User: A phenylalanine stands out among the lysines and isoleucines of this helical site, on a DUF4351 domain-containing protein from Clostridiaceae. What suits it?

Target: MTEVGKMIRDDGVREGMEKGIEKGIEKGIEKGIEKGKAELLVKQLTKKFGNLSEEYENKIMKLSDRVLDIISIDIFELESLDELDKYF

Starting minibinder: SIKEEIADEVRKKMIEKLKKEGLSEKEIKEIKKQSREHIEMDVDIYLNDEDEEMTVEEFIEFAATVTAPRFTTLARLAREAANQ

Predicted complex (target, then binder):
Amino acid sequence: MTEVGKMIRDDGVREGMEKGIEKGIEKGIEKGIEKGKAELLVKQLTKKFGNLSEEYENKIMKLSDRVLDIISIDIFELESLDELDKYF
Amino acid sequence: SIKEEIADEVRKKMIEKLKKEGLSEKEIKEIKKQSREHIEMDVDIYLNDEDEEMTVEEFIEFAATVTAPRFTTLARLAREAANQ
């Protein structure tokens, strides 16, 4: 049973708004995948190396999709955050 | 455990995406092996994120969507090197 199933019990106005949100989510998922990829990488690096500075977070959020994938593949082989400087 | 169950669902969804892209069973098996630790890390991050807004089902789709193309690139490069 999903969260969406519970929401079906709401009134018709809420249902109409949720359908509009679902369409926005589908488009946002495509653009959000790129942003979400960067946000996930920040969390991966935080888990591995500890807190990241806001400066590093901002730099990671600006990286291209291709570079984000490269870093994510190699994350278990990174020895320090300094190794990321070459990607900026 | 819930972590393993979610990781299994992410892997299943990822494999579906890889099959749609036309990867061979051999390529998919290798990607499944290489991505195992990455998927487990992502699930652990999801489960421990107090500010998480995604439902479990949304996360499964997201994680599979991120992971599939990441490792498809590796499979292509390995295939090209083998063909020389």
């Amino acid at each position: 049973m999903t969260e969406v199933g519970k929401m079906i019990r709401d009134d018709g106005v809420r249902e109409g708004m949720e359908k509009g949100i679902e369409k926005g989510i589908e488009k946002g998922i495509e653009k959000g995948i790129e942003k979400g990829k960067a946000e996930l990488l920040v969390k991966q690096l935080t888990k591995k190396f500890g807190n990241l500075s806001e400066e590093y977070e901002n730099k990671i959020m600006k990286l291209s999709d291709r570079v984000l994938d490269i870093i994510s593949i190699d994350i278990f082989e990174l020895e320090s955050l300094d190794e990321l400087d070459k990607y900026f | 455990s819930i972590k393993e169950e979610i990781a299994d669902e992410v892997r299943k969804k990822m494999i579906e995406k890889l099959k749609k892209e036309g990867l061979s069973e051999k390529e998919i098996k290798e990607i499944k092996k290489q991505s195992r630790e990455h998927i487990e890390m992502d699930v652990d991050i999801y489960l421990n994120d107090e500010d998480e807004e995604m439902t479990v089902e949304e996360f499964i789709e997201f994680a599979a969507t991120v992971t599939a193309p990441r490792f498809t690139t590796l499979a292509r490069l390995a295939r090209e090197a083998a063909n020389q």

Reply: That is target F76, which meets binder helix 2, while helix 3 reaches target I33 and I73. All structures here, and all verdicts on binding, are computed rather than measured.

User: Binder D42 touches target L40 and hydrogen-bonds to Q44, while binder V66 meets target K37. What do D42H and V66E do?

Reply: Predicted binding is weaker. The variant has no reliable pose, so contacts cannot explain why.

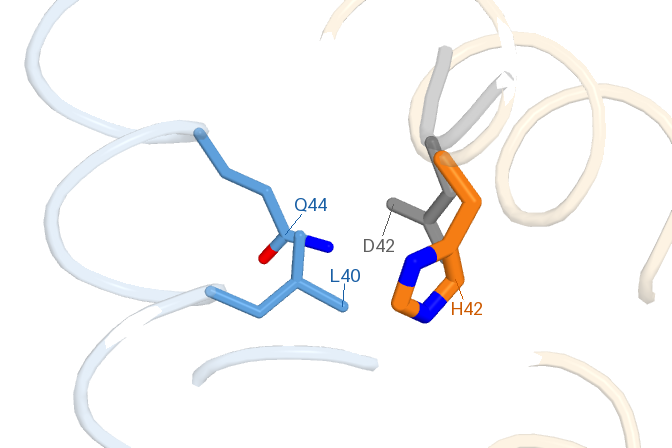
D42H overlaid on the earlier pose by target L40 and Q44, with the old side chain gray, the new orange and target residues blue. These views use one predicted model apiece and draw its polar contacts as dashes; the description keeps to bonds found in a majority of the models.

User: And E37K with R70A? E37 touches target F76; R70 touches target S72 and I73 and salt-bridges D69.

Reply: Predicted binding is about unchanged, so the start remains the current lead. K37 still meets target F76, and A70 meets target D69 and I73, suggesting the bridge is dispensable.

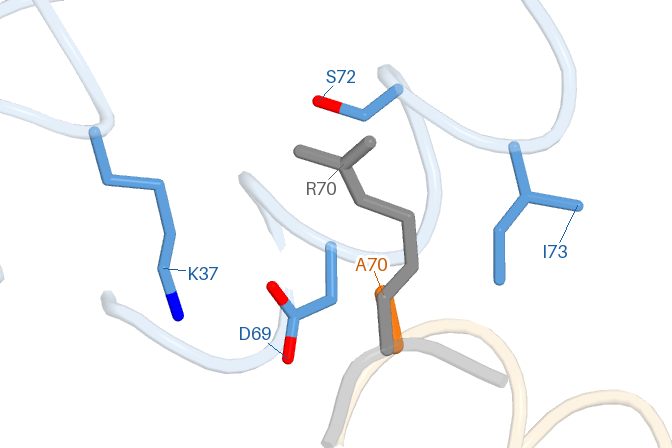
R70A beside target D69, S72 and I73.

User: M41 rests against target Q44, I75 and F76, and loop residue D49 salt-bridges target K43. What about M41I with D49N?

Reply: The pair weakens predicted binding and leaves the placement uncertain. Either isoleucine's branching or the lost charge could be responsible.

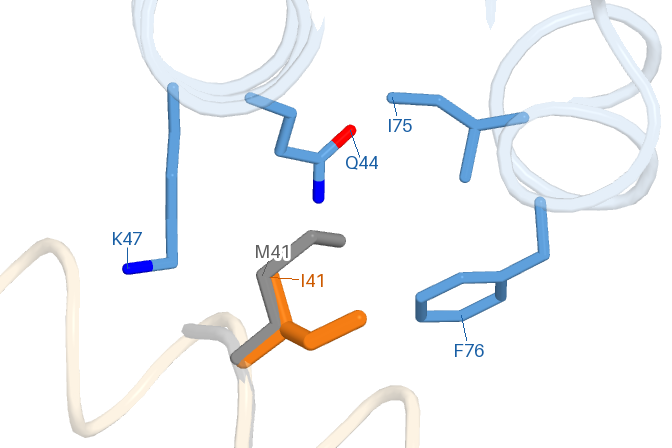
M41I overlaid on the earlier pose by target Q44, I75 and F76.

User: What about M41F alone, at that same spot?

Reply: Predicted binding is much stronger, making this the current lead. F41 lies against target Q44, K47 and F76. A broad, rigid ring probably fills that space better than flexible methionine.

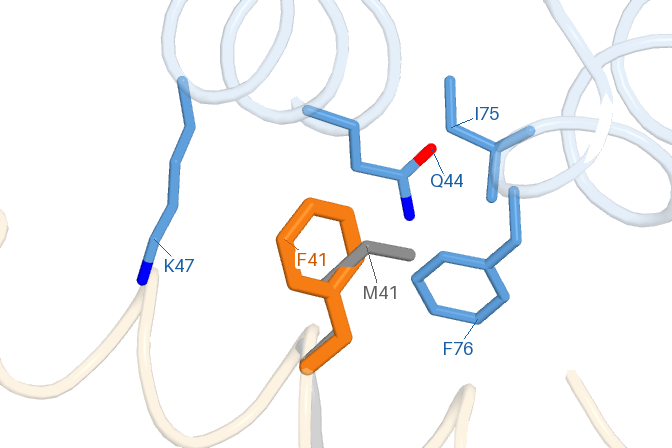
M41F by target Q44, K47 and F76, with the old binder overlaid on the new pose.

User: How about K13L, E57R and F62V? Only F62 has steady contacts, at target I33 and G36.

Reply: They give much weaker predicted binding and no dependable pose. Losing the ring that covers the target's glycine is a plausible cause, though it is not isolated.

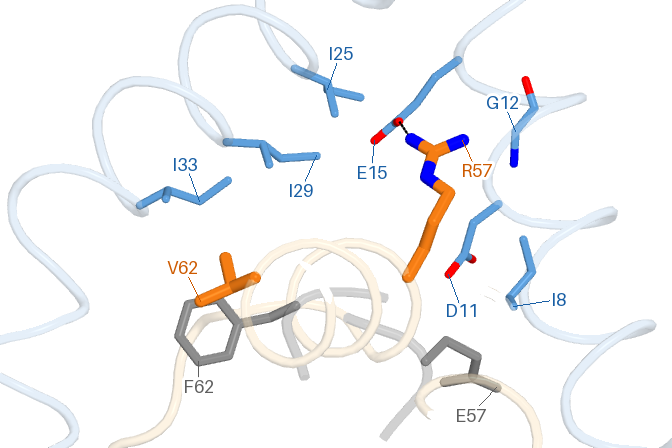
F62V and E57R, shown with target residues including I25, I29 and I33.

User: F41 meets target Q44, K47 and F76, and binder F71 meets target I73. What follows from F41M with F71N?

Reply: Binding is predicted to be much weaker. The binder shifts, M41 resumes its earlier contacts, and N71 only grazes target I73. This fits a preference for a ring at 41, although F71N may contribute.

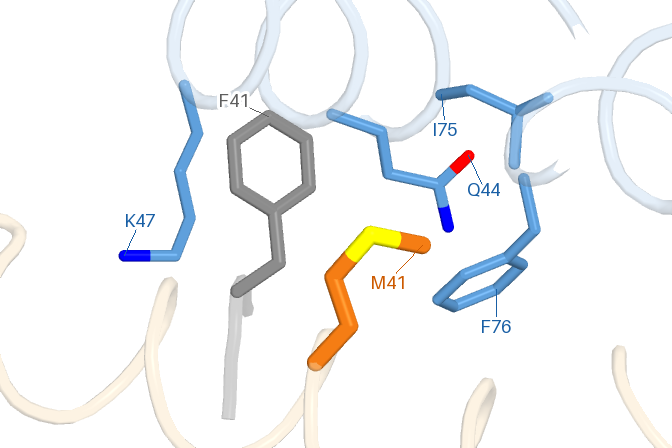
F41M among target Q44, K47, I75 and F76.

User: Binder E37 and F41 both touch target F76. What about E37R with F41Y?

Reply: Predicted binding is stronger, and both join the current lead. R37 stays on target F76, while Y41 keeps the ring's contacts and hydrogen-bonds to the target's Q44 backbone. That bond may explain the gain, but arginine could share the credit.

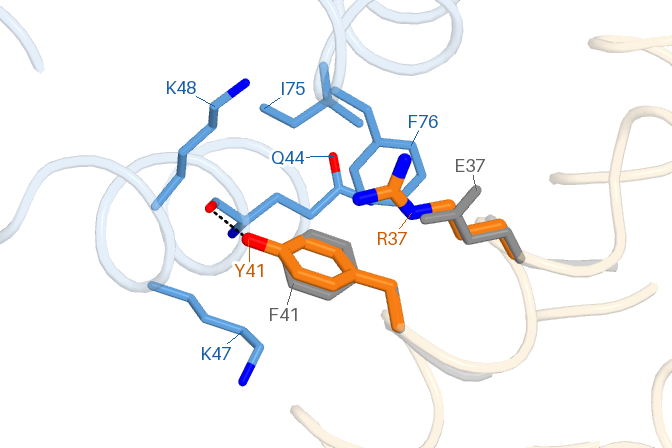
F41Y and E37R near target Q44, K47 and F76.

User: Does R70A alone matter, given R70's salt bridge to target D69?

Reply: Predicted binding holds level, and the current lead stays. Alanine still touches target D69 and I73, so the arginine's charged tip apparently adds little overall.

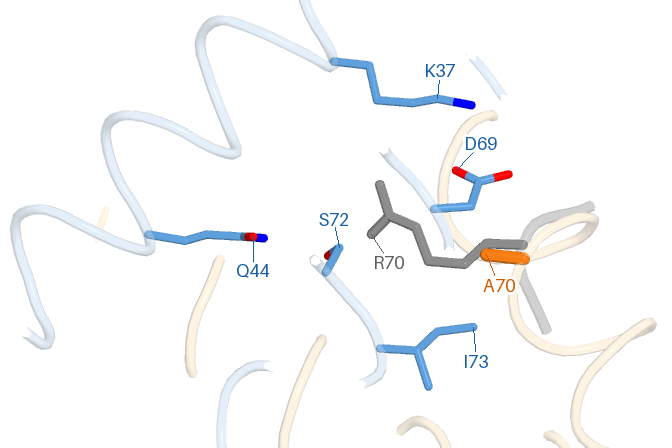
R70A with target K37, D69, S72 and I73.

User: Take R37K, Y41F and R70S, where the old residues contact target F76, Q44 and D69 respectively.

Reply: Much weaker binding is predicted. The pose moves, K37 keeps target F76, F41 lacks the backbone bond, and S70 hydrogen-bonds to target D69. The missing tyrosine hydroxyl may matter, but the three effects cannot be separated.

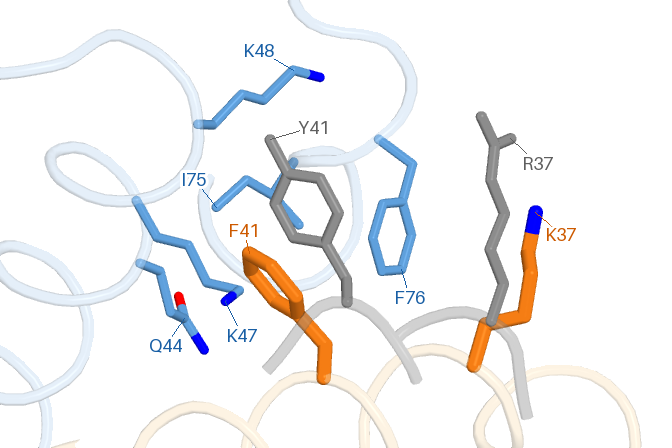
Y41F and R37K near target Q44, K47 and F76.

User: T65 only brushes target I33, and binder T73 has no steady partner. What do T65L and T73L bring?

Reply: Stronger predicted binding, so both are carried forward. L65 settles against target I33, while L73 has no consistent contact. Leucine's larger nonpolar surface and its preference for helices could both help.

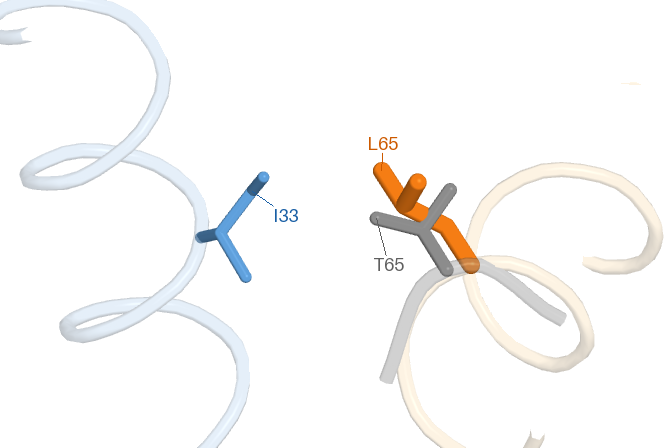
T65L beside target I33.

User: What about D42S, D44A and F71L? D42 contacts target L40 and Q44, D44 salt-bridges target K47, and F71 now grazes target I73.

Reply: This variant's predicted binding is much weaker. In a shifted pose, S42 still bonds to target Q44 but leaves L40, while A44 and L71 have no steady partners. Binder H38 also loses target I73, so several losses may add up.

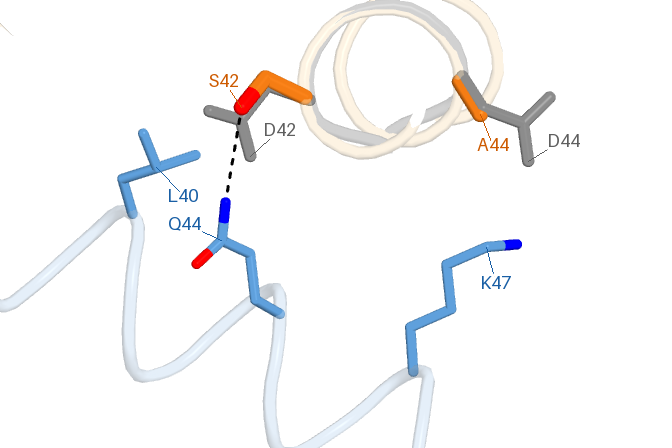
D42S and D44A by target L40, Q44 and K47, with the old binder overlaid on the new pose.

User: Loop residue E52 salt-bridges target K43, and binder L74 touches target I73. How do E52S and L74Y fare?

Reply: Predicted binding is similar, and neither is kept. The bridge disappears, Y74 stays on target I73, and binder L73 reaches target R66. These effects may be small or may cancel.

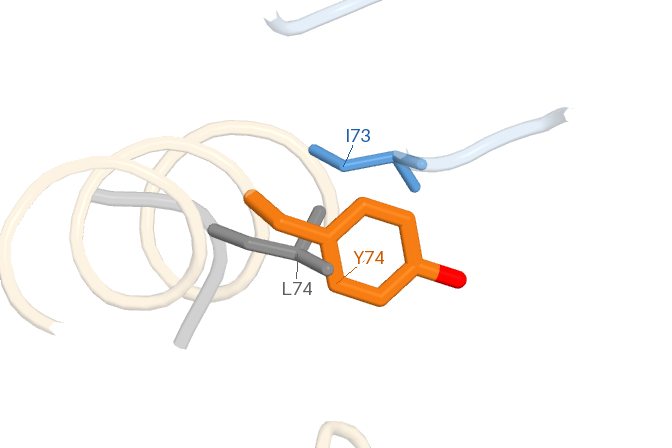
L74Y beside target I73.

User: And D49T with V66E? D49 pairs with target K43, and V66 lies against target K37.

Reply: Predicted binding becomes much weaker. T49 hardly reaches target K43, and E66 touches target K37 without forming a salt bridge. The variant may pay both for losing a charge pair and for placing an unpaired acid at the interface.

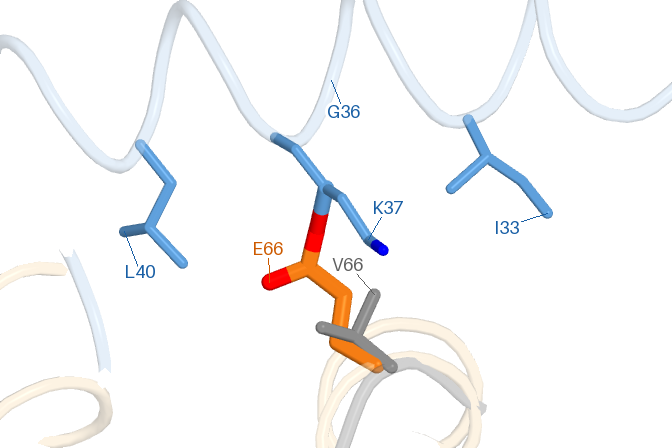
V66E by target K37 and L40, with the old binder overlaid on the new pose.

User: Consider R11E, P69S and R70A. R11 and P69 lack steady contacts; R70 bridges target D69 but sits near positively charged target K37.

Reply: Together they make predicted binding stronger and become the current lead. S69 hydrogen-bonds to target K37 and D69, A70 touches target D69 and I73, and E11 has no steady partner. Since R70A was neutral earlier, replacing a helical proline with a hydrogen-bonding residue is a likely contributor, though reduced charge repulsion could also help.

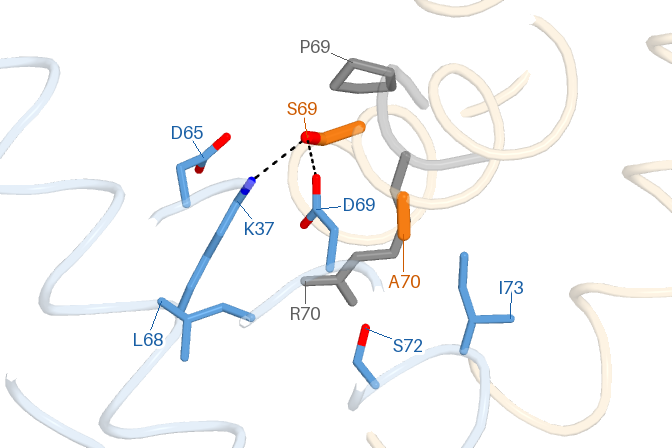
R70A and P69S near target K37, D69 and I73.

User: R37 leans on target F76. What does R37L do?

Reply: It makes predicted binding much weaker, with no trustworthy pose. Glutamate, lysine and arginine all reach that ring, so the position may need a long side chain with a water-friendly tip.

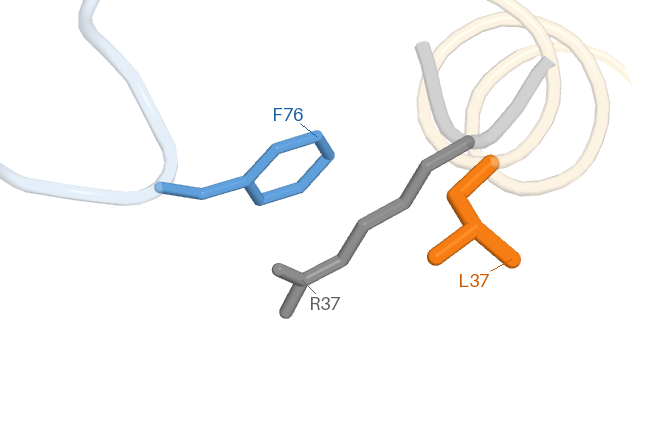
R37L overlaid on the earlier pose by target F76.

User: F62 now covers target G36 and L40, and V66 meets target K37. What about F62Y with V66A?

Reply: Predicted binding comes out much weaker. Yet Y62 adds hydrogen bonds to the target backbone at G36 and K37, and A66 still touches that lysine, so the contacts offer no clear explanation. Burying a hydroxyl or shrinking valine may cost more than those bonds return.

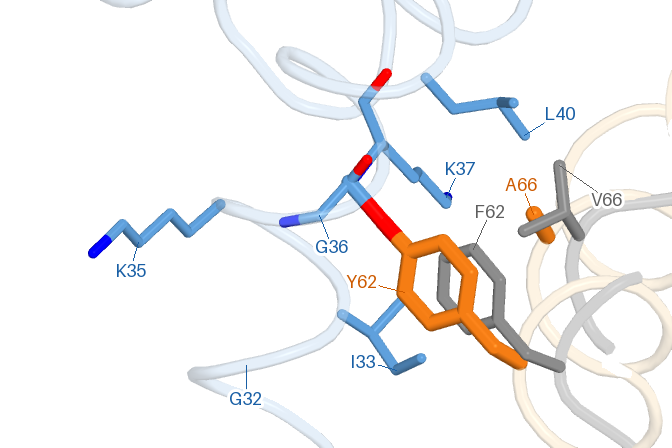
F62Y and V66A near target I33, G36, K37 and L40.

User: A70 sits against target D69 and I73. How does A70K compare?

Reply: There is little change in predicted binding, so alanine stays. K70 hydrogen-bonds to target S72, while binder H38 loses its bonds to the target backbone, possibly an even trade.

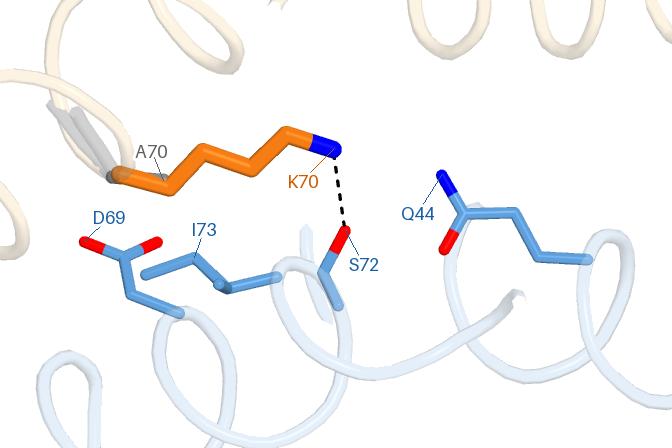
A70K beside target D69, S72 and I73.

User: D44 now only skims target K47, and L73 rests on target R66. What about D44A with L73K?

Reply: Weaker binding is predicted. A44 remains marginal, while K73 salt-bridges target D65 and D69 but approaches target K37. Repulsion and lost packing may outweigh the bridges, though D44A could also cost something.

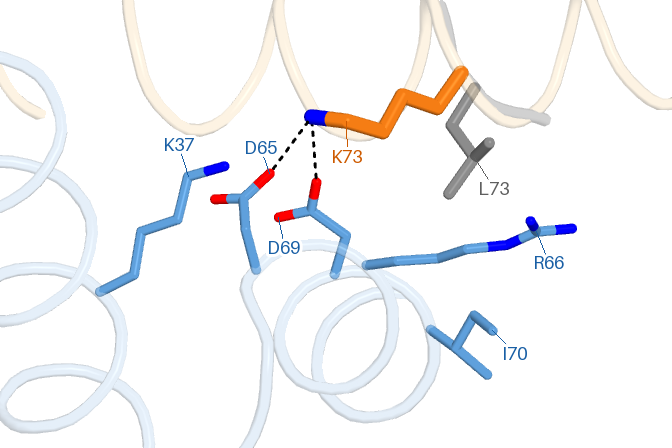
L73K among target K37, D65, R66 and D69.

User: Which design is best overall?

Reply: The current lead carries R11E, E37R, M41Y, T65L, P69S, R70A and T73L. Its predicted binding is much stronger than the start's, and its interface is modelled with confidence.

Final sequence: SIKEEIADEVEKKMIEKLKKEGLSEKEIKEIKKQSRRHIEYDVDIYLNDEDEEMTVEEFIEFAALVTASAFTLLARLAREAANQ

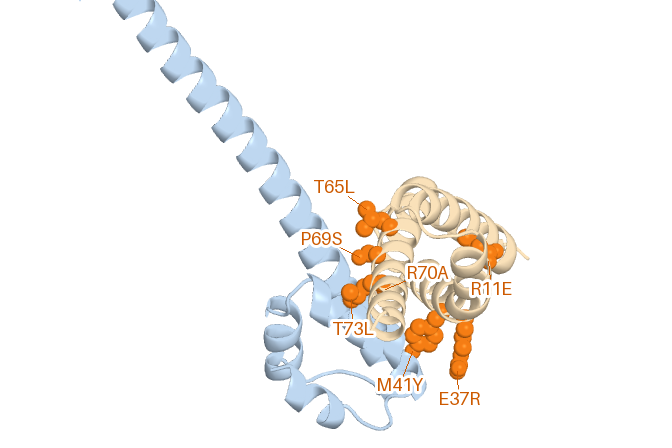
The final complex, with the target pale blue, the binder pale orange and the substituted side chains as orange spheres.

User: What does this target want from a binder?

Reply: The predictions most clearly favor an aromatic ring at binder position 41, against target Q44, K47 and F76, with tyrosine adding backbone hydrogen bonds. Nearby, they favor a long, polar-tipped residue such as R37 on target F76. The best design also retains H38 against target S72 and I73, D42 and I45 at target Q44, and acidic D49 and E52 at target K43, although E52 appears replaceable.

On helix 3, the favored combination places nonpolar F62, L65 and V66 over the target's I33 to L40 stretch, polar S69 between target K37 and D69, and leucines 73 and 74 on target R66 and I73. Position 70 accepts alanine, arginine or lysine.

The predictions argue against leucine at 37. Less certainly, because these substitutions come in groups, they also discourage replacing binder D42, D44, D49, F62, V66 or F71, or putting lysine at 73, even where a replacement offers extra hydrogen bonds or salt bridges.